Designing a minibinder for a Streptomyces Rieske protein

An arginine in a surface loop marks this site on a Rieske 2Fe-2S domain-containing protein from Streptomyces. Its side chain offers both a charged tip for salt bridges and a hydrocarbon stem for nonpolar contact. All structures and outcomes here come from computation, not from measurements of binding.

Target sequence: MSDDLRWVAVLADEELLEGELLDVETDGRRVMLVRLIDGPVKAFQANCPHQGSLLADGEWDMEENILICPSHLWEFDLTNGRGINPSNCRLREYPVRLNGRHLDVALPDETGMTSR

Starting binder, 93 residues: QIEVLEAFFIGEDEDEVSVEFELSDGSYIWVVLPADLSKVEKFKIYAFDENNELIEDLEVIGFDAENMTLEVSIEGQEIELDFSEQIKQFLLR

The predicted pose of the binder on its target:
């Protein structure tokens, strides 16, 4: 059986601006939200797979939709989370939905600690 | 025939090592292992379709801790998941 994910309300839709990266902590888990220019909201792991630097502190090349980690300059495609340099890694992408006026992110069950 | 096209290291957390497998039908599988590799049988596994929606019809058929492989069935097709390279990446980072 596939393990389950649980939908968690993480942010009001209006609080995430187009072209913005936000690091959000919810249910004991840190996620990075991004609203792509003329594109969808994406949710990724907040920390670089290399050594854990916060990716929201990185630099977003908006022409190519490449996110550059601030520490060791690892590069990721923000449309799908795939590593570009190096290409053998990627960011975990979490499902996102708009539920009324809130953005929900589907997170693993073990993050069910209630601060909500 | 569904095949694994590529496997990616995912290092979100120092307590877990994750690997994501891209499949030939556009779906993918995410395996989460505890960083304490003596406990790798306590893994979690998720499958997603090409629209990033959870696929619940996933069955674990076997696990080989020595070779760091899982055998799974997804939509009735058996696939072997080899995460040994990604474990090496985790140990070396």
């Amino acid at each position: 059986m596939s393990d389950d994910l649980r939908w968690v309300a993480v942010l009001a839709d209006e609080e995430l601006l187009e072209g913005e990266l936000l690091d959000v902590e919810t249910d004991g888990r840190r996620v990075m939200l991004v609203r792509l220019i003329d594109g969808p909201v994406k949710a990724f792991q907040a920390n670089c797979p290399h050594q854990g630097s916060l990716l929201a502190d990185g630099e977003w090349d908006m022409e190519e939709n490449i996110l550059i980690c601030p520490s060791h300059l690892w590069e990721f495609d923000l449309t799908n989370g795939r590593g570009i340099n190096p290409s053998n890694c990627r960011l975990r992408e979490y499902p996102v939905r708009l539920n009324g006026r809130h953005l929900d992110v589907a997170l693993p069950d073990e993050t069910g600690m209630t601060s909500r | 025939q569904i095949e694994v096209l590529e496997a990616f290291f995912i290092g979100e957390d120092e307590d877990e090592v994750s690997v994501e497998f891209e499949l030939s039908d556009g779906s993918y599988i995410w395996v989460v292992l505890p960083a304490d590799l003596s406990k790798v049988e306590k893994f979690k596994i998720y499958a997603f379709d090409e629209n990033n929606e959870l696929i619940e019809d996933l069955e674990v058929i076997g696990f080989d801790a020595e070779n760091m492989t899982l055998e799974v069935s997804i939509e009735g097709q058996e696939i072997e998941l080899d995460f040994s390279e990604q474990i090496k990446q985790f140990l070396l980072r």

That arginine is the target's Arg90. Every change below is made in the binder, and each variant is built from and compared with the current lead, initially the starting design.

1. Problem: What follows from Phe8Tyr/Glu22Asp/Leu54Phe, in the first strand, second strand and a loop? Solution: Predicted affinity is much lower, and the binder cannot be placed reliably. In the lead, Phe8 rests against target Arg82, Cys89 and Arg90, Glu22 pairs with Arg82, and Leu54 grazes the target's N-terminus. An added hydroxyl, a shorter acid or a new ring could each be responsible.

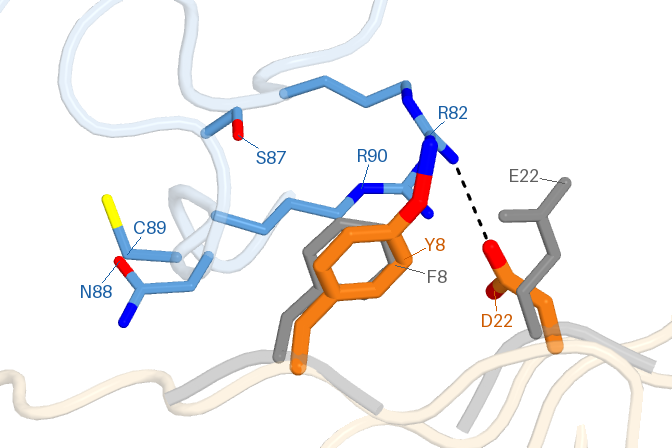
Phe8Tyr and Glu22Asp near target Arg82, Cys89 and Arg90, with old side chains gray, new ones orange and target residues blue. Dashes in these pictures mark polar contacts in a single prediction; the text counts only contacts that most of the models share.

2. Problem: How does Phe9Ile/Glu16Phe, in the first two strands, compare? Solution: The variant has much lower predicted affinity and no dependable docking. Binder Phe9 had covered target Pro49 and Cys89 and made backbone hydrogen bonds with Asn88 and Arg90, while Glu16 had no lasting partner. Losing the ring is a plausible but unisolated cause.

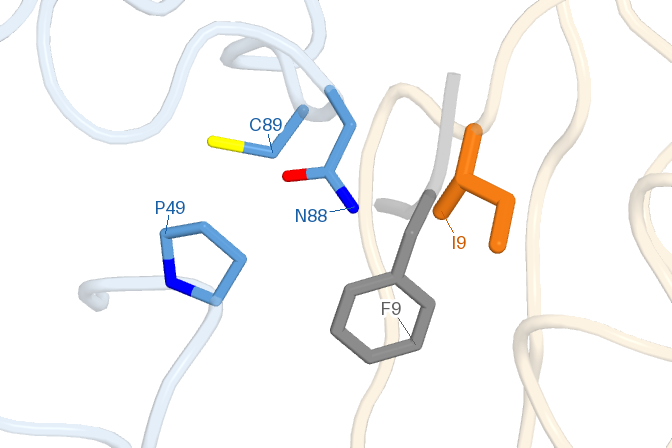
Phe9Ile beside target Pro49, Asn88 and Cys89.

3. Problem: What does Ile10Tyr/Asn52Trp/Arg93Thr do in the first strand and two loops? Solution: Predicted affinity falls far lower, with no trustworthy pose. Originally, Ile10 lies against target Arg90 and Arg92, Asn52 meets target Glu93, and binder Arg93 bonds to the backbone of target Pro49. Either large ring might crowd the interface.

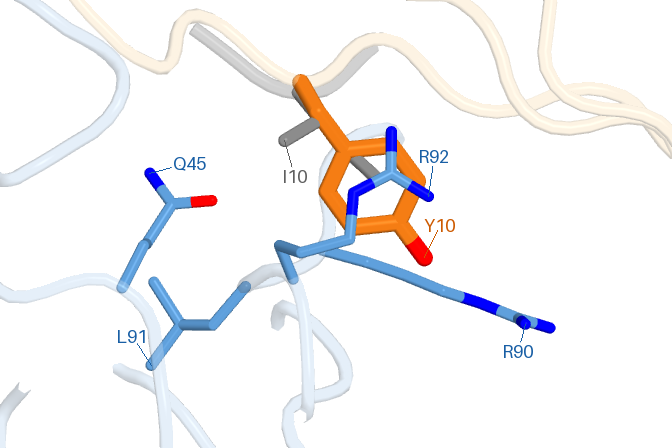
Ile10Tyr with target Gln45, Arg90 and Arg92.

4. Problem: How does Phe8Asn/Asn52Leu, in the first strand and a loop, fare? Solution: Much lower predicted affinity results, and the binder's position is uncertain. A small amide probably cannot cover target Arg82, Cys89 and Arg90 as Phe8 does. Leucine also removes a polar group beside target Glu93, so both changes are suspects.

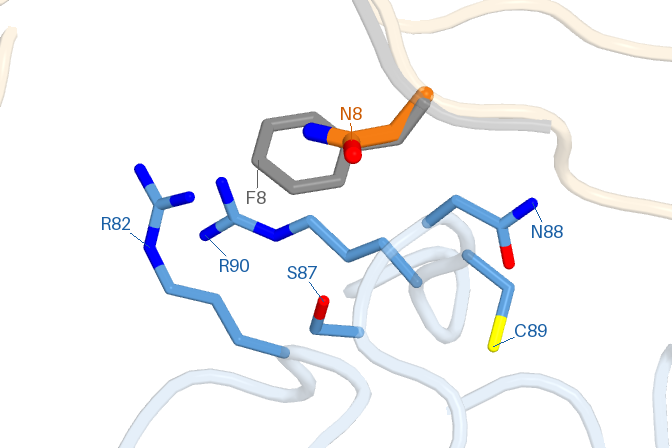
Ile-sized and smaller neighbours aside, Phe8Asn is shown with target Arg82, Cys89 and Arg90.

5. Problem: What is the effect of Ile10Phe/Arg93Gln, in the first strand and at the C-terminus? Solution: Predicted affinity is far lower, without a reliable complex. As with tyrosine, a ring at binder position 10 may fit poorly against target Arg90 and Arg92. However, the arginine that bonded to target Pro49 is removed too.

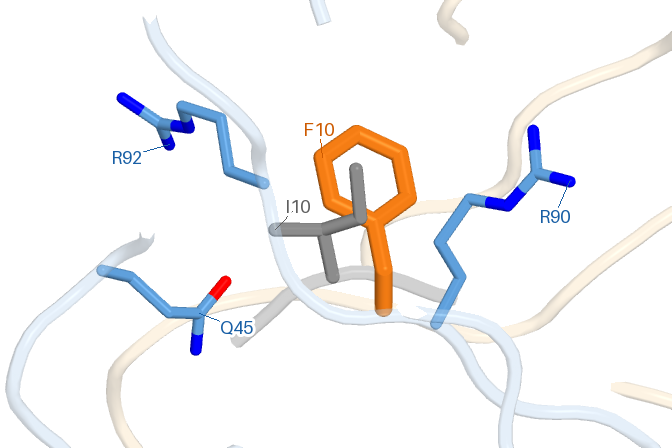
Ile10Phe near target Gln45, Arg90 and Arg92.

6. Problem: What happens with Glu22Asp/Lys44Met/Gln89Glu, in the second strand, fourth strand and helix? Solution: The binder has much lower predicted affinity and finds no convincing placement. In the lead, Glu22 pairs with target Arg82, Lys44 lies against target Asp3, and Gln89 brushes target Asn88. Shortening the acid or removing a positive charge beside Asp3 could explain the loss.

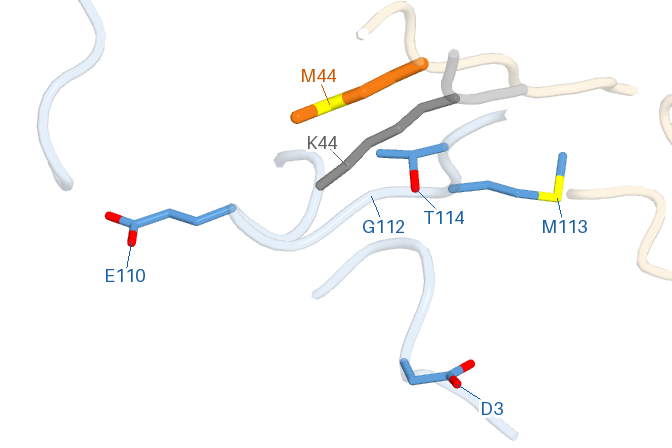
Lys44Met with target Asp3, Glu110 and Met113.

7. Problem: Where does Phe9Met/Ile10Ala/Glu16Asp, in the first two strands, leave the design? Solution: Predicted affinity is lower. Met9 keeps the backbone bonds to target Asn88 and Arg90 but gives up Pro49 and Cys89, and Ala10 reaches Arg90 but not Arg92. Asp16 gains a salt bridge to target Arg92 and Gly11 bonds to target Gln45, apparently too little to offset the lost packing.

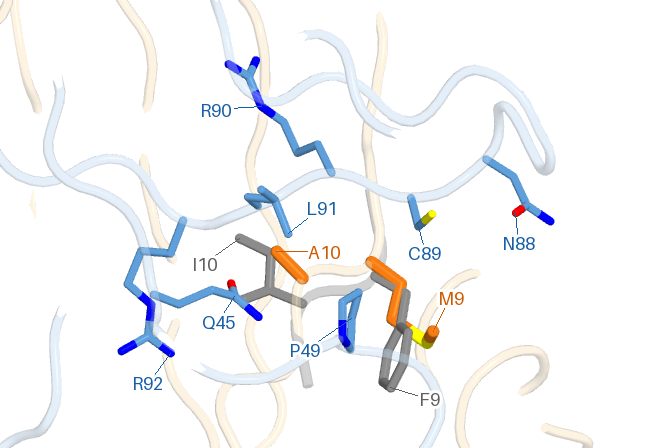
Phe9Met and Ile10Ala beside target Pro49, Cys89, Arg90 and Arg92.

8. Problem: What comes of Ile10Asn/Asp13Glu, both in the first strand? Solution: Predicted affinity is higher, and this becomes the current lead. Asn10 trades nonpolar contact for hydrogen bonds, from its backbone to target Gln45 and from its side chain to the Arg90 backbone. Glu13 newly reaches the backbone of target Ala46 and Asn47. Binder Glu16 also pairs with target Arg29, while Phe9 leaves target Cys89. Either change may contribute by satisfying exposed backbone groups.

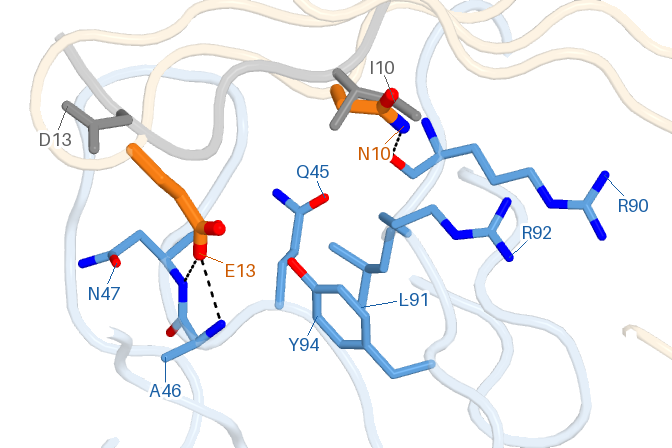
Ile10Asn and Asp13Glu with target Gln45, Ala46, Asn47 and Arg90.

9. Problem: How does Gly11Asp, alone in the first strand, compare? Solution: It gives much lower predicted affinity. Aspartate presses against target Pro49, which glycine only grazed. Binder Phe9 gains contacts, but Asn10 loses target Gln45 and Trp30 loses target Pro108. A side chain here seems to disturb the strand's fit.

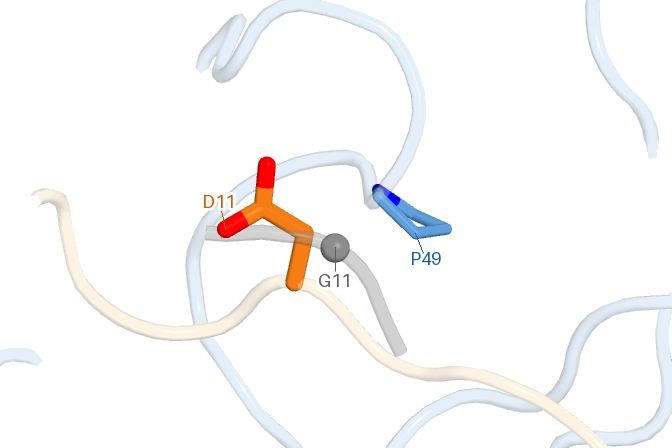
Gly11Asp next to target Pro49.

10. Problem: What about Gly11Leu/Asn52Met, in the first strand and a loop? Solution: Predicted affinity is far lower. Leu11 meets target Pro49 and Gln45, and Met52 adds target Glu93 to its Pro95 contact. Yet Asn10 and Trp30 suffer the same losses as with Gly11Asp, and Glu16 loses its salt bridge. The pattern suggests that position 11 needs glycine's small size or flexibility.

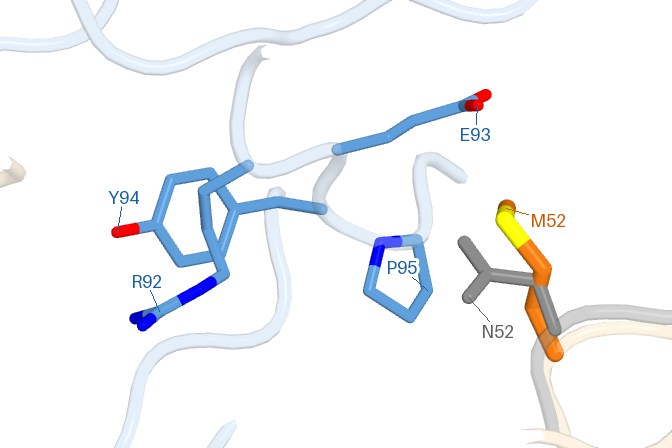
Asn52Met near target Glu93, Tyr94 and Pro95.

11. Problem: How does Asn10Ile/Glu14Met/Phe48Val, in the first strand, a loop and the fourth strand, perform? Solution: Predicted affinity drops much lower. The binder shifts, and Met14 newly touches target Pro49, Trp74 and Cys89. Ile10 lacks asparagine's hydrogen bonds, Val48 exchanges target Leu5 and Arg92 for Pro95, and salt bridges to target Arg29 and Arg82 disappear. No single change can be blamed.

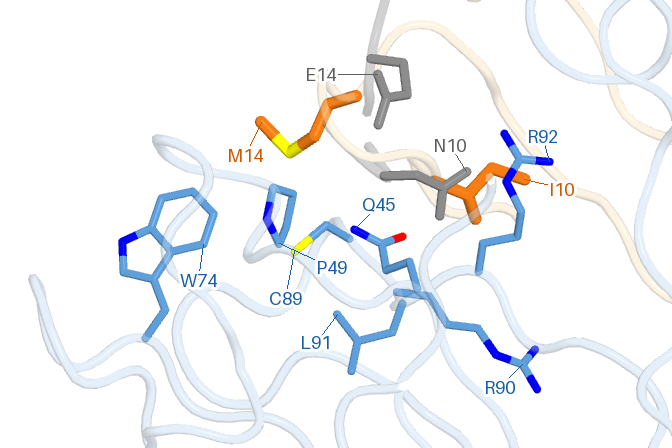
Asn10Ile and Glu14Met with target Pro49, Trp74, Cys89 and Arg90.

12. Problem: What does Val32Trp/Phe48Asn do in the third and fourth strands? Solution: Much lower affinity is predicted. Trp32 leans on target Arg92 and Met113, but Asn48 abandons the Leu5 and Arg92 surface that phenylalanine covered. Binder Trp30, Lys44 and Glu16 also lose contacts. The new ring evidently does not make up for these losses.

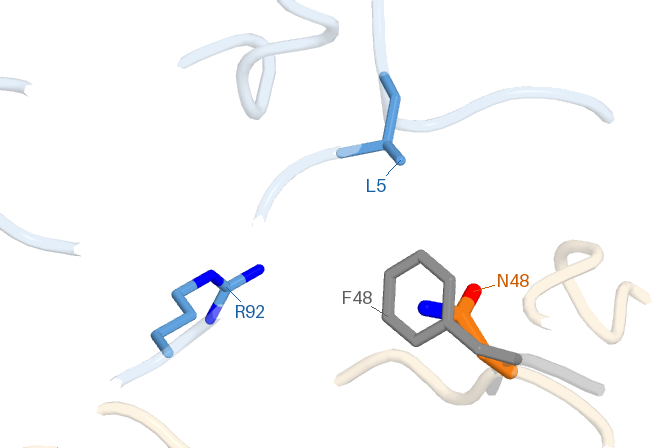
Phe48Asn beside target Leu5 and Arg92.

13. Problem: What is the result of Tyr28Phe in the third strand? Solution: Predicted affinity is higher, making this the current lead. Both rings lie against target Arg90, so the contacts do not explain the gain, although it belongs to the removal of the hydroxyl alone.

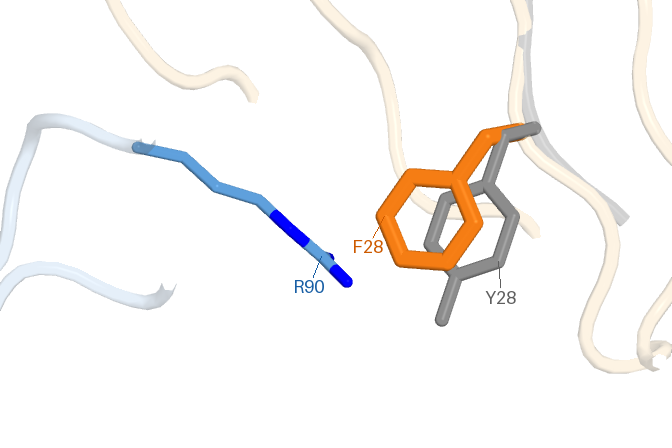
Tyr28Phe next to target Arg90.

14. Problem: How does Phe48Ser, in the fourth strand, fare? Solution: The single change leaves predicted affinity far lower. Serine keeps none of the ring's contacts with target Leu5, Arg92 and Pro95. The binder moves, bringing Tyr46 to target Arg92 while Trp30 and Lys44 lose partners. Together with the valine and asparagine variants, this suggests that a large nonpolar side chain anchors this region.

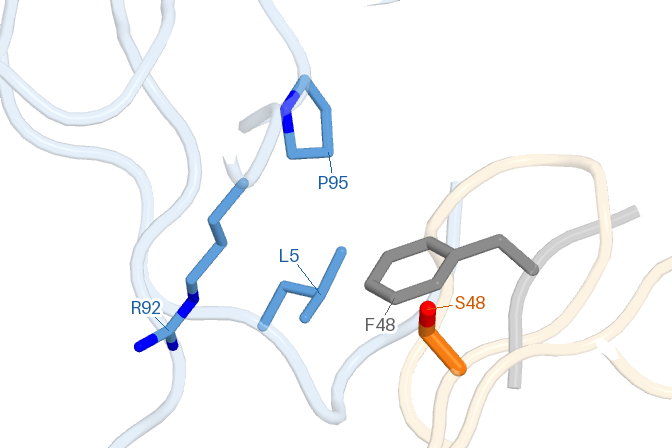
Phe48Ser with target Leu5, Arg92 and Pro95.

15. Problem: What follows from Leu54Pro/Arg93Gln, in a loop and at the C-terminus? Solution: Predicted affinity is higher, and both changes enter the current lead. Pro54 keeps target Leu5 and adds Pro95, perhaps also stiffening the loop. Gln93, like the arginine before it, only skims target His50. Proline is the likelier contributor, and tolerance of glutamine here casts more suspicion on Ile10Phe in variant 5.

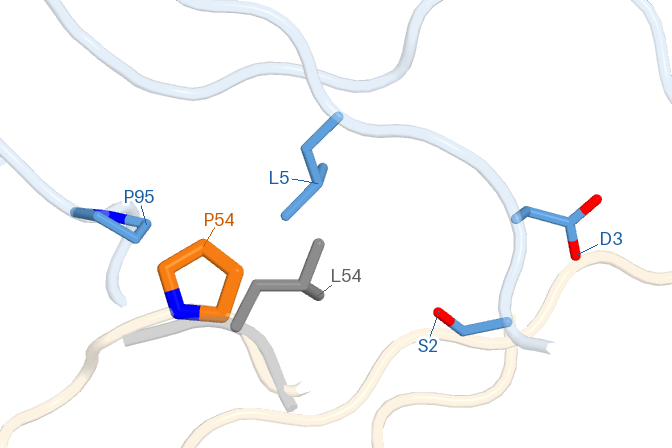
Leu54Pro near target Leu5 and Pro95.

16. Problem: How does Glu20Asp/Gln89Met, in the second strand and helix, compare? Solution: Predicted affinity is essentially unchanged, so the current lead stays. The shorter Asp20 retains a salt bridge to target Arg90 but loses the one to Arg92, along with its packing against Arg90. Met89 settles against target Asn88. The effects may be small or may cancel.

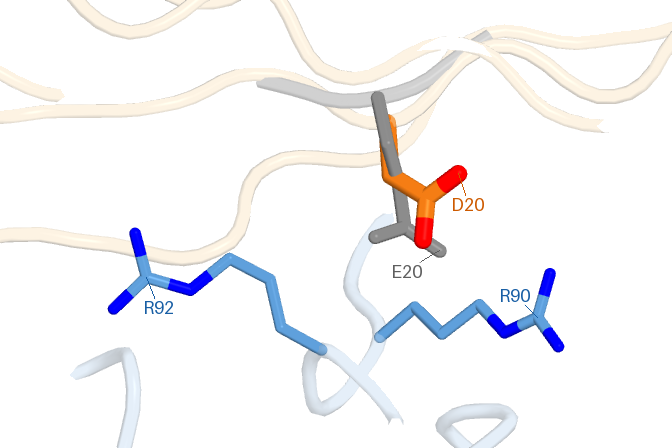
Glu20Asp with target Arg90 and Arg92.

17. Problem: What does Glu6Asn/Pro34Leu/Pro54Trp do in the first strand, third strand and a loop? Solution: Predicted affinity stays about level, and the variant is not kept. Asn6 gives up the salt bridge to target Arg82, Leu34 retains target Met113, and Trp54 holds target Leu5 but not Pro95. Neither lost contact appears indispensable in this combination.

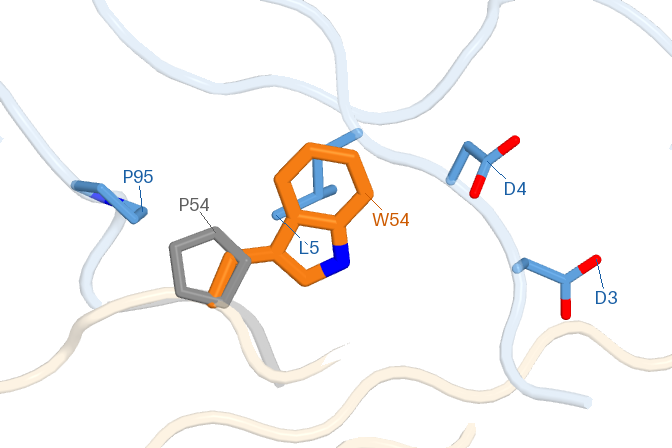
Pro54Trp beside target Asp3, Leu5 and Pro95.

18. Problem: What happens with Glu16Asn/Glu59Asp/Phe90Ile, in the second strand, fifth strand and helix? Solution: Higher predicted affinity makes this the current lead. Asn16 drops the salt bridge to target Arg29, while Asp59 turns a glancing contact into a hydrogen bond with the backbone of target Met1. Binder position 90 stays clear of the target. Binder Phe8 and Phe9 gain target Asn88, and Phe9 also gains Trp74. Closer seating may help, but the credit cannot be divided.

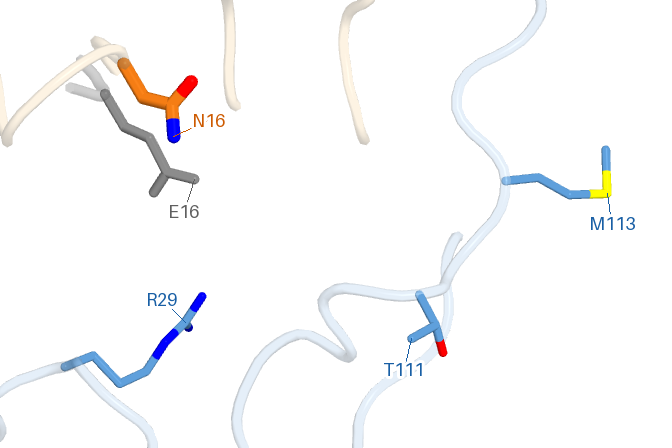
Glu16Asn near target Arg29, Thr111 and Met113.

Variant 18 is the best design overall, with a confidently modelled interface and much higher predicted affinity than the start. It carries Ile10Asn/Asp13Glu/Glu16Asn/Tyr28Phe/Leu54Pro/Glu59Asp/Phe90Ile/Arg93Gln.

Final sequence: QIEVLEAFFNGEEEDNVSVEFELSDGSFIWVVLPADLSKVEKFKIYAFDENNEPIEDLDVIGFDAENMTLEVSIEGQEIELDFSEQIKQILLQ

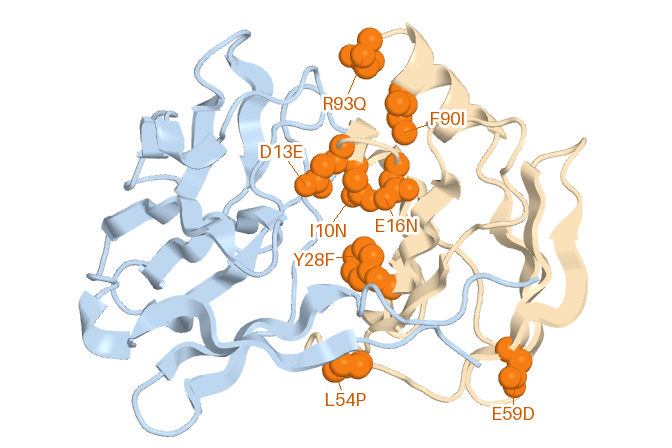
The final complex, with the target pale blue, the binder pale orange and side chains that differ from the start as orange spheres.

For this target, the predictions favor a binder strand hydrogen-bonded along the loop from Asn88 to Arg90. That strand carries phenylalanines at positions 8 and 9, a small polar asparagine at 10 and glycine at 11. Around target Arg82, Arg90 and Arg92, the favored design combines acids such as Glu20 with the rings of Phe28 and Trp30. A second patch, target Leu5, Arg92 and Pro95, calls for a large nonpolar residue like Phe48, with Pro54 nearby. Binder Ile45, Leu58 and Asp59 hydrogen-bond to the target's N-terminal backbone.

The predictions argue most directly against adding a side chain at binder position 11 or shrinking Phe48. Evidence from combined changes also discourages replacing Phe8 or Phe9, putting a ring at 10 or shortening Glu22. Salt bridges at the edge appear more negotiable, and a new contact is a poor trade when it displaces established ones.